# An antibody Fv against the NTF2 domain of a G3BP-like protein

The target was the NTF2 domain of the putative G3BP-like protein from Schizosaccharomyces pombe.

Target sequence: IGWMFVQEYYTYLNKEPNRLHCFYTKKSTLIHGDEGESISLCHGQQEIHNKILDLDFQNCKVLISNVDSLASSNGGIVIQVLGEMSNKGKLSRKFAQTFFLAEQPNGYFVLNDIFRF

Starting Fv, numbered sequentially along each chain: VH: EVQLVESGGGLVQPGGSLRLSCAASGFTDDSYFMNWVRQAPGKGLEWVGEILVGKVISTTHYAESVKGRFTISRDDSKNSLYLQMNSLKTEDTAVYYCARLTILYDPERGRYYTRLPWGQGTTVTVSS VL: DIVMTQTPLSLSVTPGQPASISCKSSQSLLDNKGRNLLNWVLQKPGQSPQRLIYEASIRDSGVPDRFSGSGSGTDFTLKISRVEAEDVGVYYCMQDIFFLTFGQGTKLEIK

All structures and binding effects described here came from computation, not from experiment.

## The light-chain loops and CDR-H2

The first mutant was light p.Arg35Asn/p.Phe99Leu. Light Arg35, in CDR-L1, had formed a salt bridge with target Glu16 and a hydrogen bond to target Asn18, while light Phe99, in CDR-L3, lay against target Gln45. The pair was predicted to be harmless but no improvement, so the starting Fv remained the working design. The asparagine found no lasting partner, and the leucine only grazed target His21 and Gln45. Apparently neither original side chain was essential, attractive as the salt bridge looked.

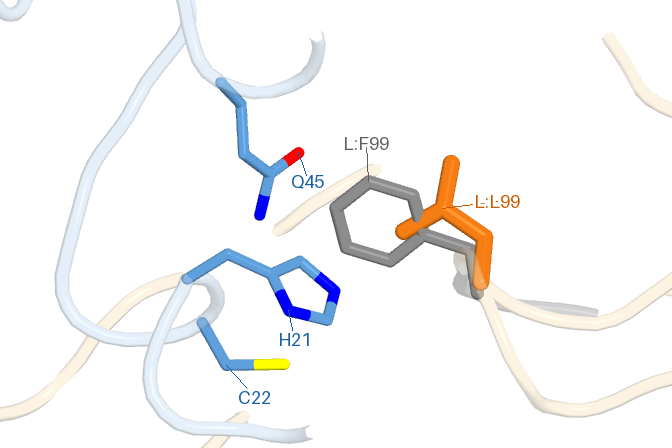
Light p.Phe99Leu near target His21, Cys22 and Gln45, with the old side chain in gray, the new one in orange and target residues in blue. In every panel, a dashed line is a polar contact in that particular model; the description keeps to bonds found in a majority of the models.

Heavy p.Lys55Asn changed a CDR-H2 lysine that rested on target Met4 and hydrogen-bonded through its backbone to target Glu8. It was computed to be neutral and was not kept. Asparagine lost the Met4 contact but preserved the backbone bond, which suggested that the lysine side chain contributed little.

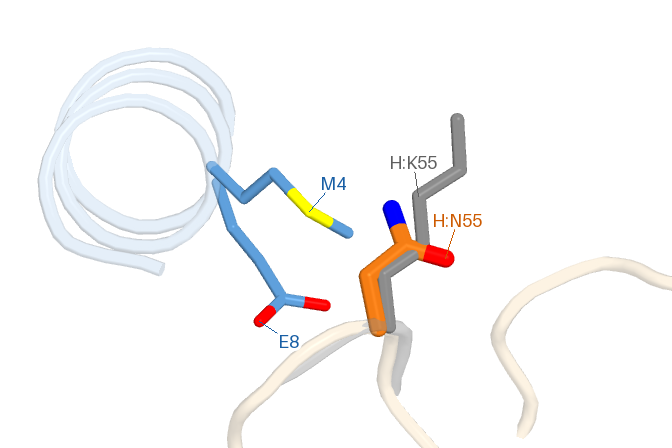
Heavy p.Lys55Asn beside target Met4 and Glu8.

Further along that loop, heavy p.Ile57Leu replaced a residue nestled against target Phe5, Phe23 and Phe109, with its backbone bonded to target Glu8. The prediction was that this was harmless, and the working design stayed as it was. Leucine still reached Phe5 and Phe23, though the Phe109 contact and the backbone bond disappeared. An aliphatic side chain of the same volume probably covered this aromatic patch well enough.

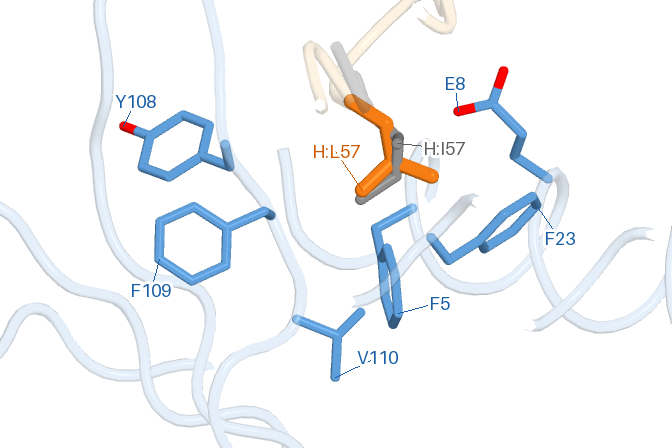
Heavy p.Ile57Leu among target Phe5, Glu8, Phe23, Tyr108, Phe109 and Val110.

## Around target Tyr12, Arg19 and Phe23

Heavy p.Leu52Phe/light p.Asn32Ser altered both chains. Heavy Leu52, in CDR-H2, had touched target Cys22 and Phe23, and light Asn32, in CDR-L1, had touched target Pro17 and Leu53. The combination was computed to be favorable and became the working design. Phenylalanine kept the leucine's partners and added target Tyr12. Serine lay against target Asp56, hydrogen-bonded to the backbone of target Phe57 and used its own backbone to bond to target Gln58. Either the broader aromatic packing or the new polar contacts could have been responsible, and this mutant alone could not separate them.

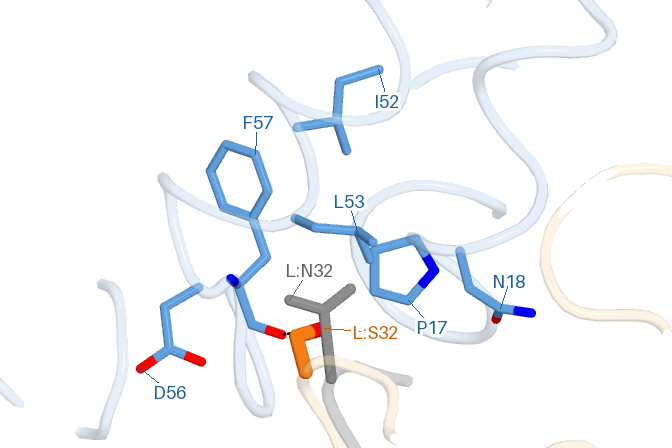
Light p.Asn32Ser with target Pro17, Asn18, Ile52, Leu53, Asp56 and Phe57.

Next came heavy p.Leu101Asp/light p.Lys33Ala. Heavy Leu101, in CDR-H3, had leaned on target Arg19. Light Lys33, in CDR-L1, had bonded to the backbone of target Asn14 and Lys15 and lain along target Lys15 and Pro17. Together the mutations were predicted to be neutral, and neither was carried forward. The aspartate made a salt bridge with Arg19, whereas the alanine had no persistent contact. A gain may have offset a loss, or both positions may have mattered little.

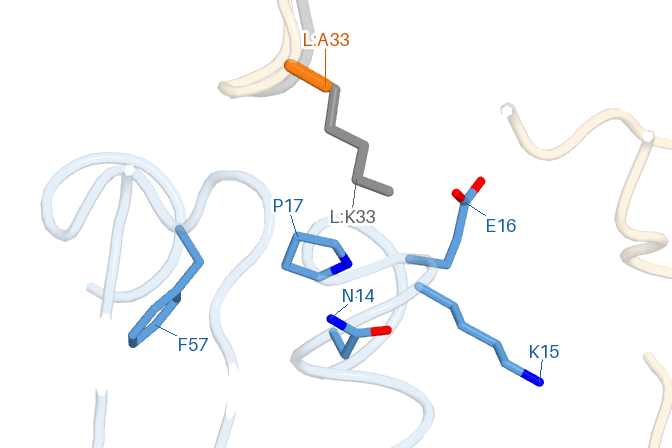
Light p.Lys33Ala near target Asn14, Lys15, Glu16, Pro17 and Phe57.

Heavy p.Ile57Trp returned to the isoleucine that now contacted target Phe5, Phe23, Tyr108 and Phe109. This mutation was predicted to be severely harmful and was discarded. The Fv could not be placed reliably on the target, so there were no new contacts to interpret. Since leucine had been tolerated, the likeliest explanation was that the rigid indole was too large for the space.

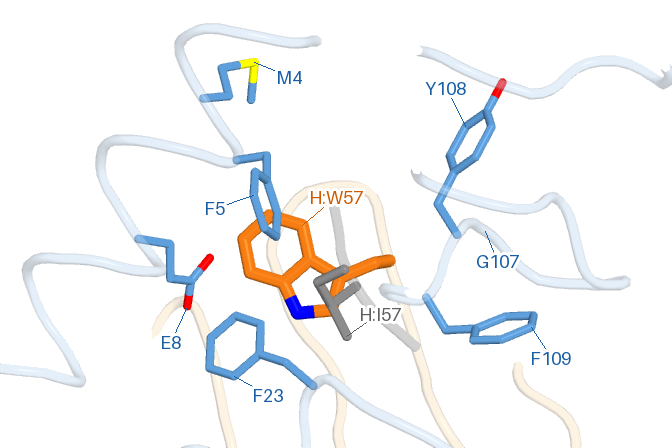
Heavy p.Ile57Trp with target Met4, Phe5, Glu8, Phe23, Gly107, Tyr108 and Phe109.

Heavy p.Phe52Leu removed the ring lying against target Tyr12, Cys22 and Phe23, while leaving light Ser32 in place. The reversion was computed to be unfavorable, so phenylalanine stayed. Leucine held Cys22 and Phe23 but fell short of Tyr12, and heavy Ser31 lost its hydrogen bond to that tyrosine. This isolated a contribution from heavy Phe52, probably because its ring could span the target's two aromatic side chains.

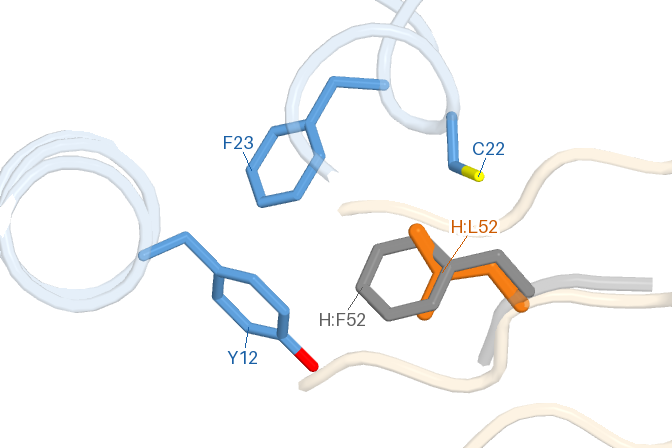
Heavy p.Phe52Leu against target Tyr12, Cys22 and Phe23.

In heavy p.Gly54Asn, a side chain was added to a CDR-H2 glycine that only brushed target Glu8. The computed effect was neutral, and glycine was retained. Asparagine settled against Glu8, but neighboring heavy Lys55 lost both its packing and its backbone bond there. The loop seemed to have traded one way of holding the glutamate for another.

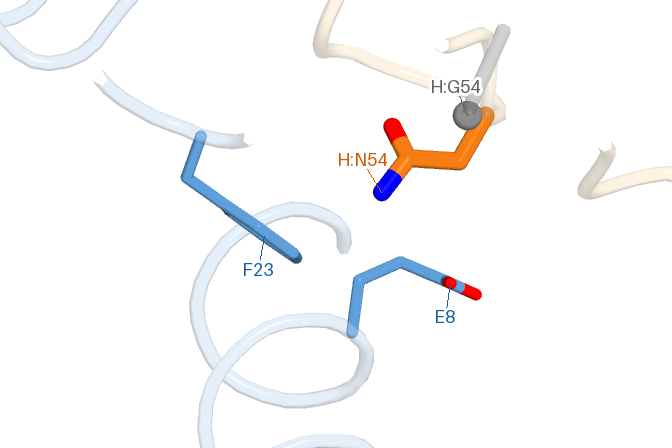
Heavy p.Gly54Asn near target Glu8 and Phe23.

## CDR-L3 and the other contact loops

Light p.Ile97Phe changed a CDR-L3 residue whose contact with the target had been a hydrogen bond from its backbone to His49. It was predicted to be helpful and joined the working design. Phenylalanine kept that bond, gained a backbone bond to target Asn18 and laid its ring against target His49 and Leu53. The larger, flatter side chain probably buried surface that isoleucine had not reached, outweighing the loss of the bond between light Arg35 and target Asn18.

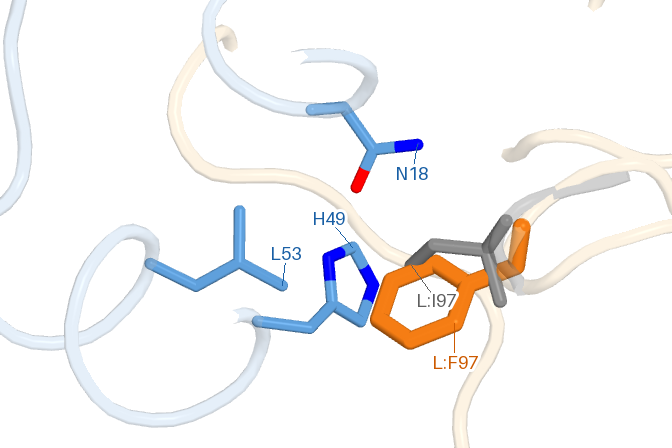
Light p.Ile97Phe beside target Asn18, His49 and Leu53.

Heavy p.Ile103Thr/light p.Lys33Asn followed. Heavy Ile103, in CDR-H3, had rested on target Glu16, while light Lys33 bonded to the backbone of target Asn14 and touched target Lys15 and Pro17. This mutant was predicted to be harmless, though without benefit, and was set aside. Threonine made no stable contact, and asparagine bonded only to the backbone of Lys15. As with the earlier alanine, losing light Lys33 was tolerated, suggesting that this stretch of the target was undemanding about side chains.

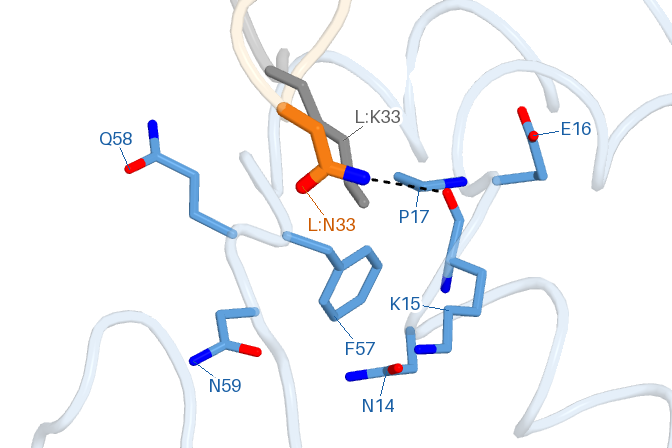
Light p.Lys33Asn with target Asn14, Lys15, Glu16, Pro17, Phe57, Gln58 and Asn59.

Heavy p.Ser58His/light p.Phe98Gly paired changes in CDR-H2 and CDR-L3. The backbone of heavy Ser58 had bonded to target Gln104 and to the backbone of target Tyr108, and light Phe98 had sat among target His21, Gln45, Gln46 and His49. The result was computed to be slightly unfavorable, and both mutations were dropped. Histidine kept the Tyr108 bond, bonded to the backbone of target Pro105 and touched target Asn106. Glycine merely skimmed His21 and His49. Removing the ring was the plausible cost, perhaps softened by the histidine's contacts and a new salt bridge from heavy Glu50 to target Arg19, but neither mutation was tested alone.

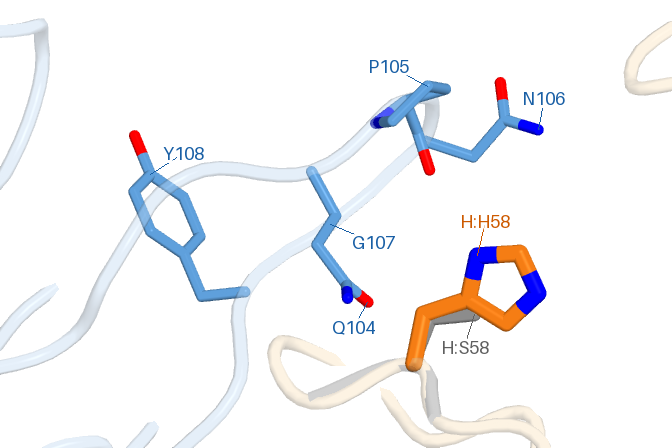
Heavy p.Ser58His alongside target Gln104, Pro105, Asn106, Gly107 and Tyr108.

## CDR-H2 along the target's first helix

Heavy p.Lys55Ala shortened the lysine that lay across target Met4 and Glu8 and bonded to Glu8 through its backbone. The truncation was computed to be neutral and was not adopted. Alanine gave up the packing and kept the backbone bond, just as asparagine had. Again the long, charged side chain appeared dispensable.

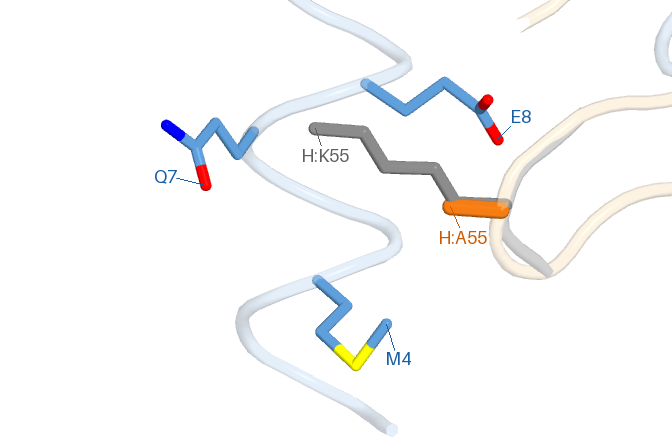
Heavy p.Lys55Ala near target Met4, Gln7 and Glu8.

Heavy p.Phe52Leu/light p.Ser32Asn restored two starting residues, now in the presence of light Phe97. Heavy Phe52 had contacted target Tyr12, Cys22 and Phe23, while light Ser32 touched target Asp56 and bonded through its backbone to target Gln58. Reverting both was predicted to be harmful, and the working design was unchanged. Leucine again lost Tyr12. Asparagine, however, kept the serine's contacts and added hydrogen bonds to Asp56 and the backbone of target Phe57. Taken with the earlier single reversion, this pointed to heavy position 52 as the likely cause and left the value of light Ser32 unresolved.

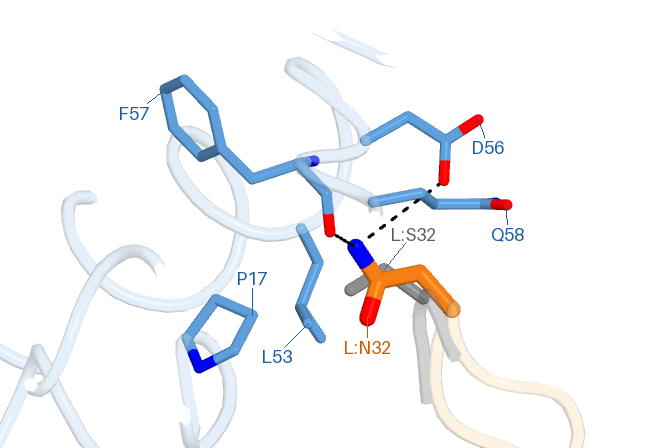
Light p.Ser32Asn with target Pro17, Leu53, Asp56, Phe57 and Gln58.

With heavy p.Lys55Tyr, an aromatic ring replaced the lysine over target Met4 and Glu8. It was predicted to be harmless but offered no advantage, so lysine remained. Tyrosine touched Glu8 and preserved the backbone bond to it, without engaging Met4. Lysine, asparagine, alanine and tyrosine had now fared alike, as would be expected if this position worked mainly through its backbone.

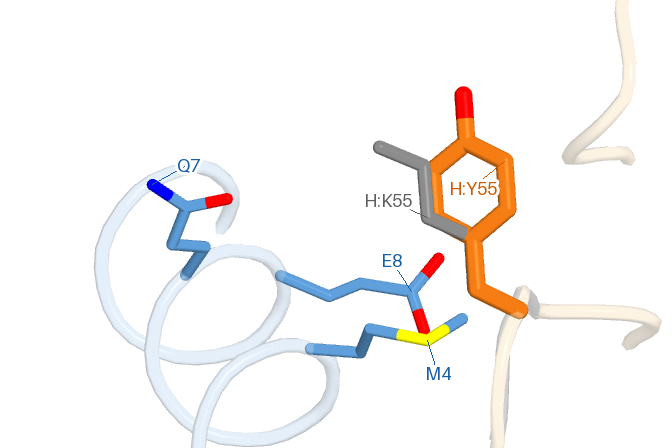
Heavy p.Lys55Tyr beside target Met4, Gln7 and Glu8.

Heavy p.Gly54Ala put a methyl group on the glycine that had scarcely reached target Glu8. This was computed to be favorable, and alanine entered the working design. It fitted against Glu8, and heavy Ser31 gained packing against target Tyr12. Asparagine had also reached Glu8, but alanine did so while leaving the contacts of heavy Lys55 intact. A methyl group may have been just enough to fill the gap without disturbing the loop.

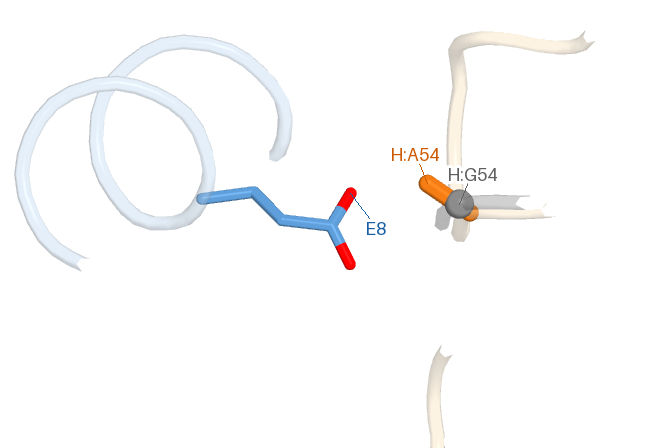
Heavy p.Gly54Ala next to target Glu8.

Heavy p.Val56Leu lengthened a CDR-H2 side chain tucked among target Ile1, Met4, Phe5 and Tyr108, at a position whose backbone paired with that of Tyr108. The change was predicted to be harmful, and valine was kept. Leucine maintained the backbone pairing and the other partners but no longer packed against Tyr108. Heavy Ala54 also came away from target Glu8, and heavy Ile57 from target Phe109. The extra length and different branching probably shifted a closely fitted loop.

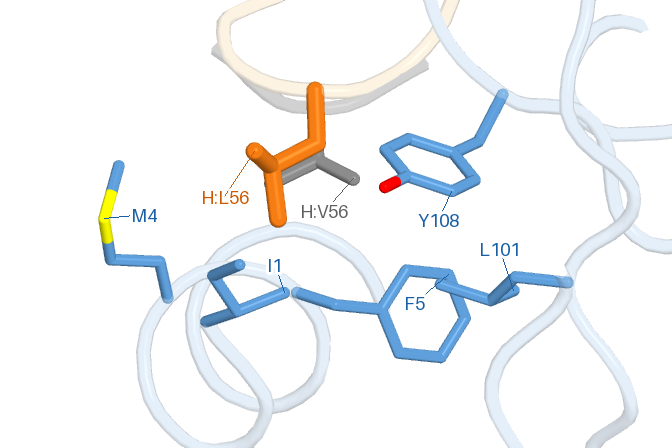
Heavy p.Val56Leu among target Ile1, Met4, Phe5, Leu101 and Tyr108.

Heavy p.Phe52Leu was then tried with heavy Ala54 present, again replacing the ring that met target Tyr12, Cys22 and Phe23. It was computed to be unfavorable and was not retained. Leucine reached only Cys22 and Phe23, and packing was also lost between heavy Ser31 and target Tyr12, heavy Ala54 and target Glu8, and heavy Val56 and target Ile1. The ring thus seemed to help seat its neighbors as well as to supply contacts of its own.

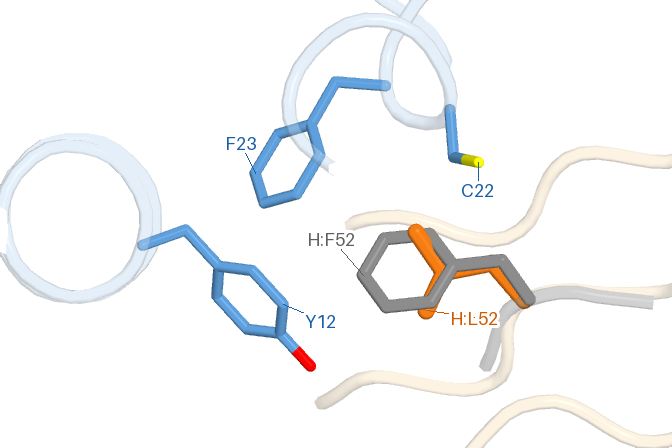
Heavy p.Phe52Leu with target Tyr12, Cys22 and Phe23.

## The interface as a whole

The best design carried heavy p.Leu52Phe/p.Gly54Ala and light p.Asn32Ser/p.Ile97Phe. Relative to the starting Fv, this set was computed to be highly favorable, and the interface was modelled with confidence.

Final sequence: VH: EVQLVESGGGLVQPGGSLRLSCAASGFTDDSYFMNWVRQAPGKGLEWVGEIFVAKVISTTHYAESVKGRFTISRDDSKNSLYLQMNSLKTEDTAVYYCARLTILYDPERGRYYTRLPWGQGTTVTVSS VL: DIVMTQTPLSLSVTPGQPASISCKSSQSLLDSKGRNLLNWVLQKPGQSPQRLIYEASIRDSGVPDRFSGSGSGTDFTLKISRVEAEDVGVYYCMQDFFFLTFGQGTKLEIK

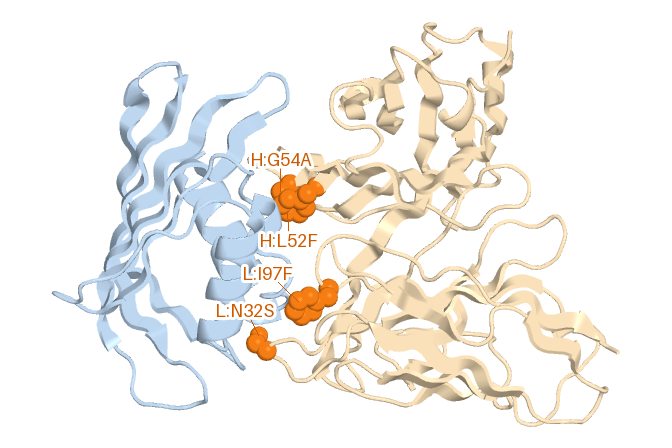
The whole final complex, with the target in pale blue, the binder in pale orange and side chains that differ from the start as orange spheres.

The predictions favored a binder that fitted CDR-H2 closely to the target's hydrophobic surface. Heavy position 52 did better with phenylalanine, which reached target Tyr12 as well as Cys22 and Phe23. Heavy 54 preferred a small alanine against target Glu8, heavy 56 a compact valine among target Ile1, Met4, Phe5 and Tyr108, and heavy 57 a medium aliphatic residue, isoleucine or leucine, against target Phe5 and Phe23. In CDR-L3, they favored phenylalanine at light 97 over target His49 and Leu53 and, less certainly, keeping the ring at light 98.

Heavy 55 accepted varied side chains, all of which preserved its backbone bond to target Glu8. Mutants that removed a salt bridge to target Glu16 or added one from heavy 101 to target Arg19 made little predicted difference, although each carried a second mutation. The changes to avoid, by these predictions, were leucine at heavy 52 or 56, probably glycine at light 98, and above all a residue as bulky as tryptophan at heavy 57.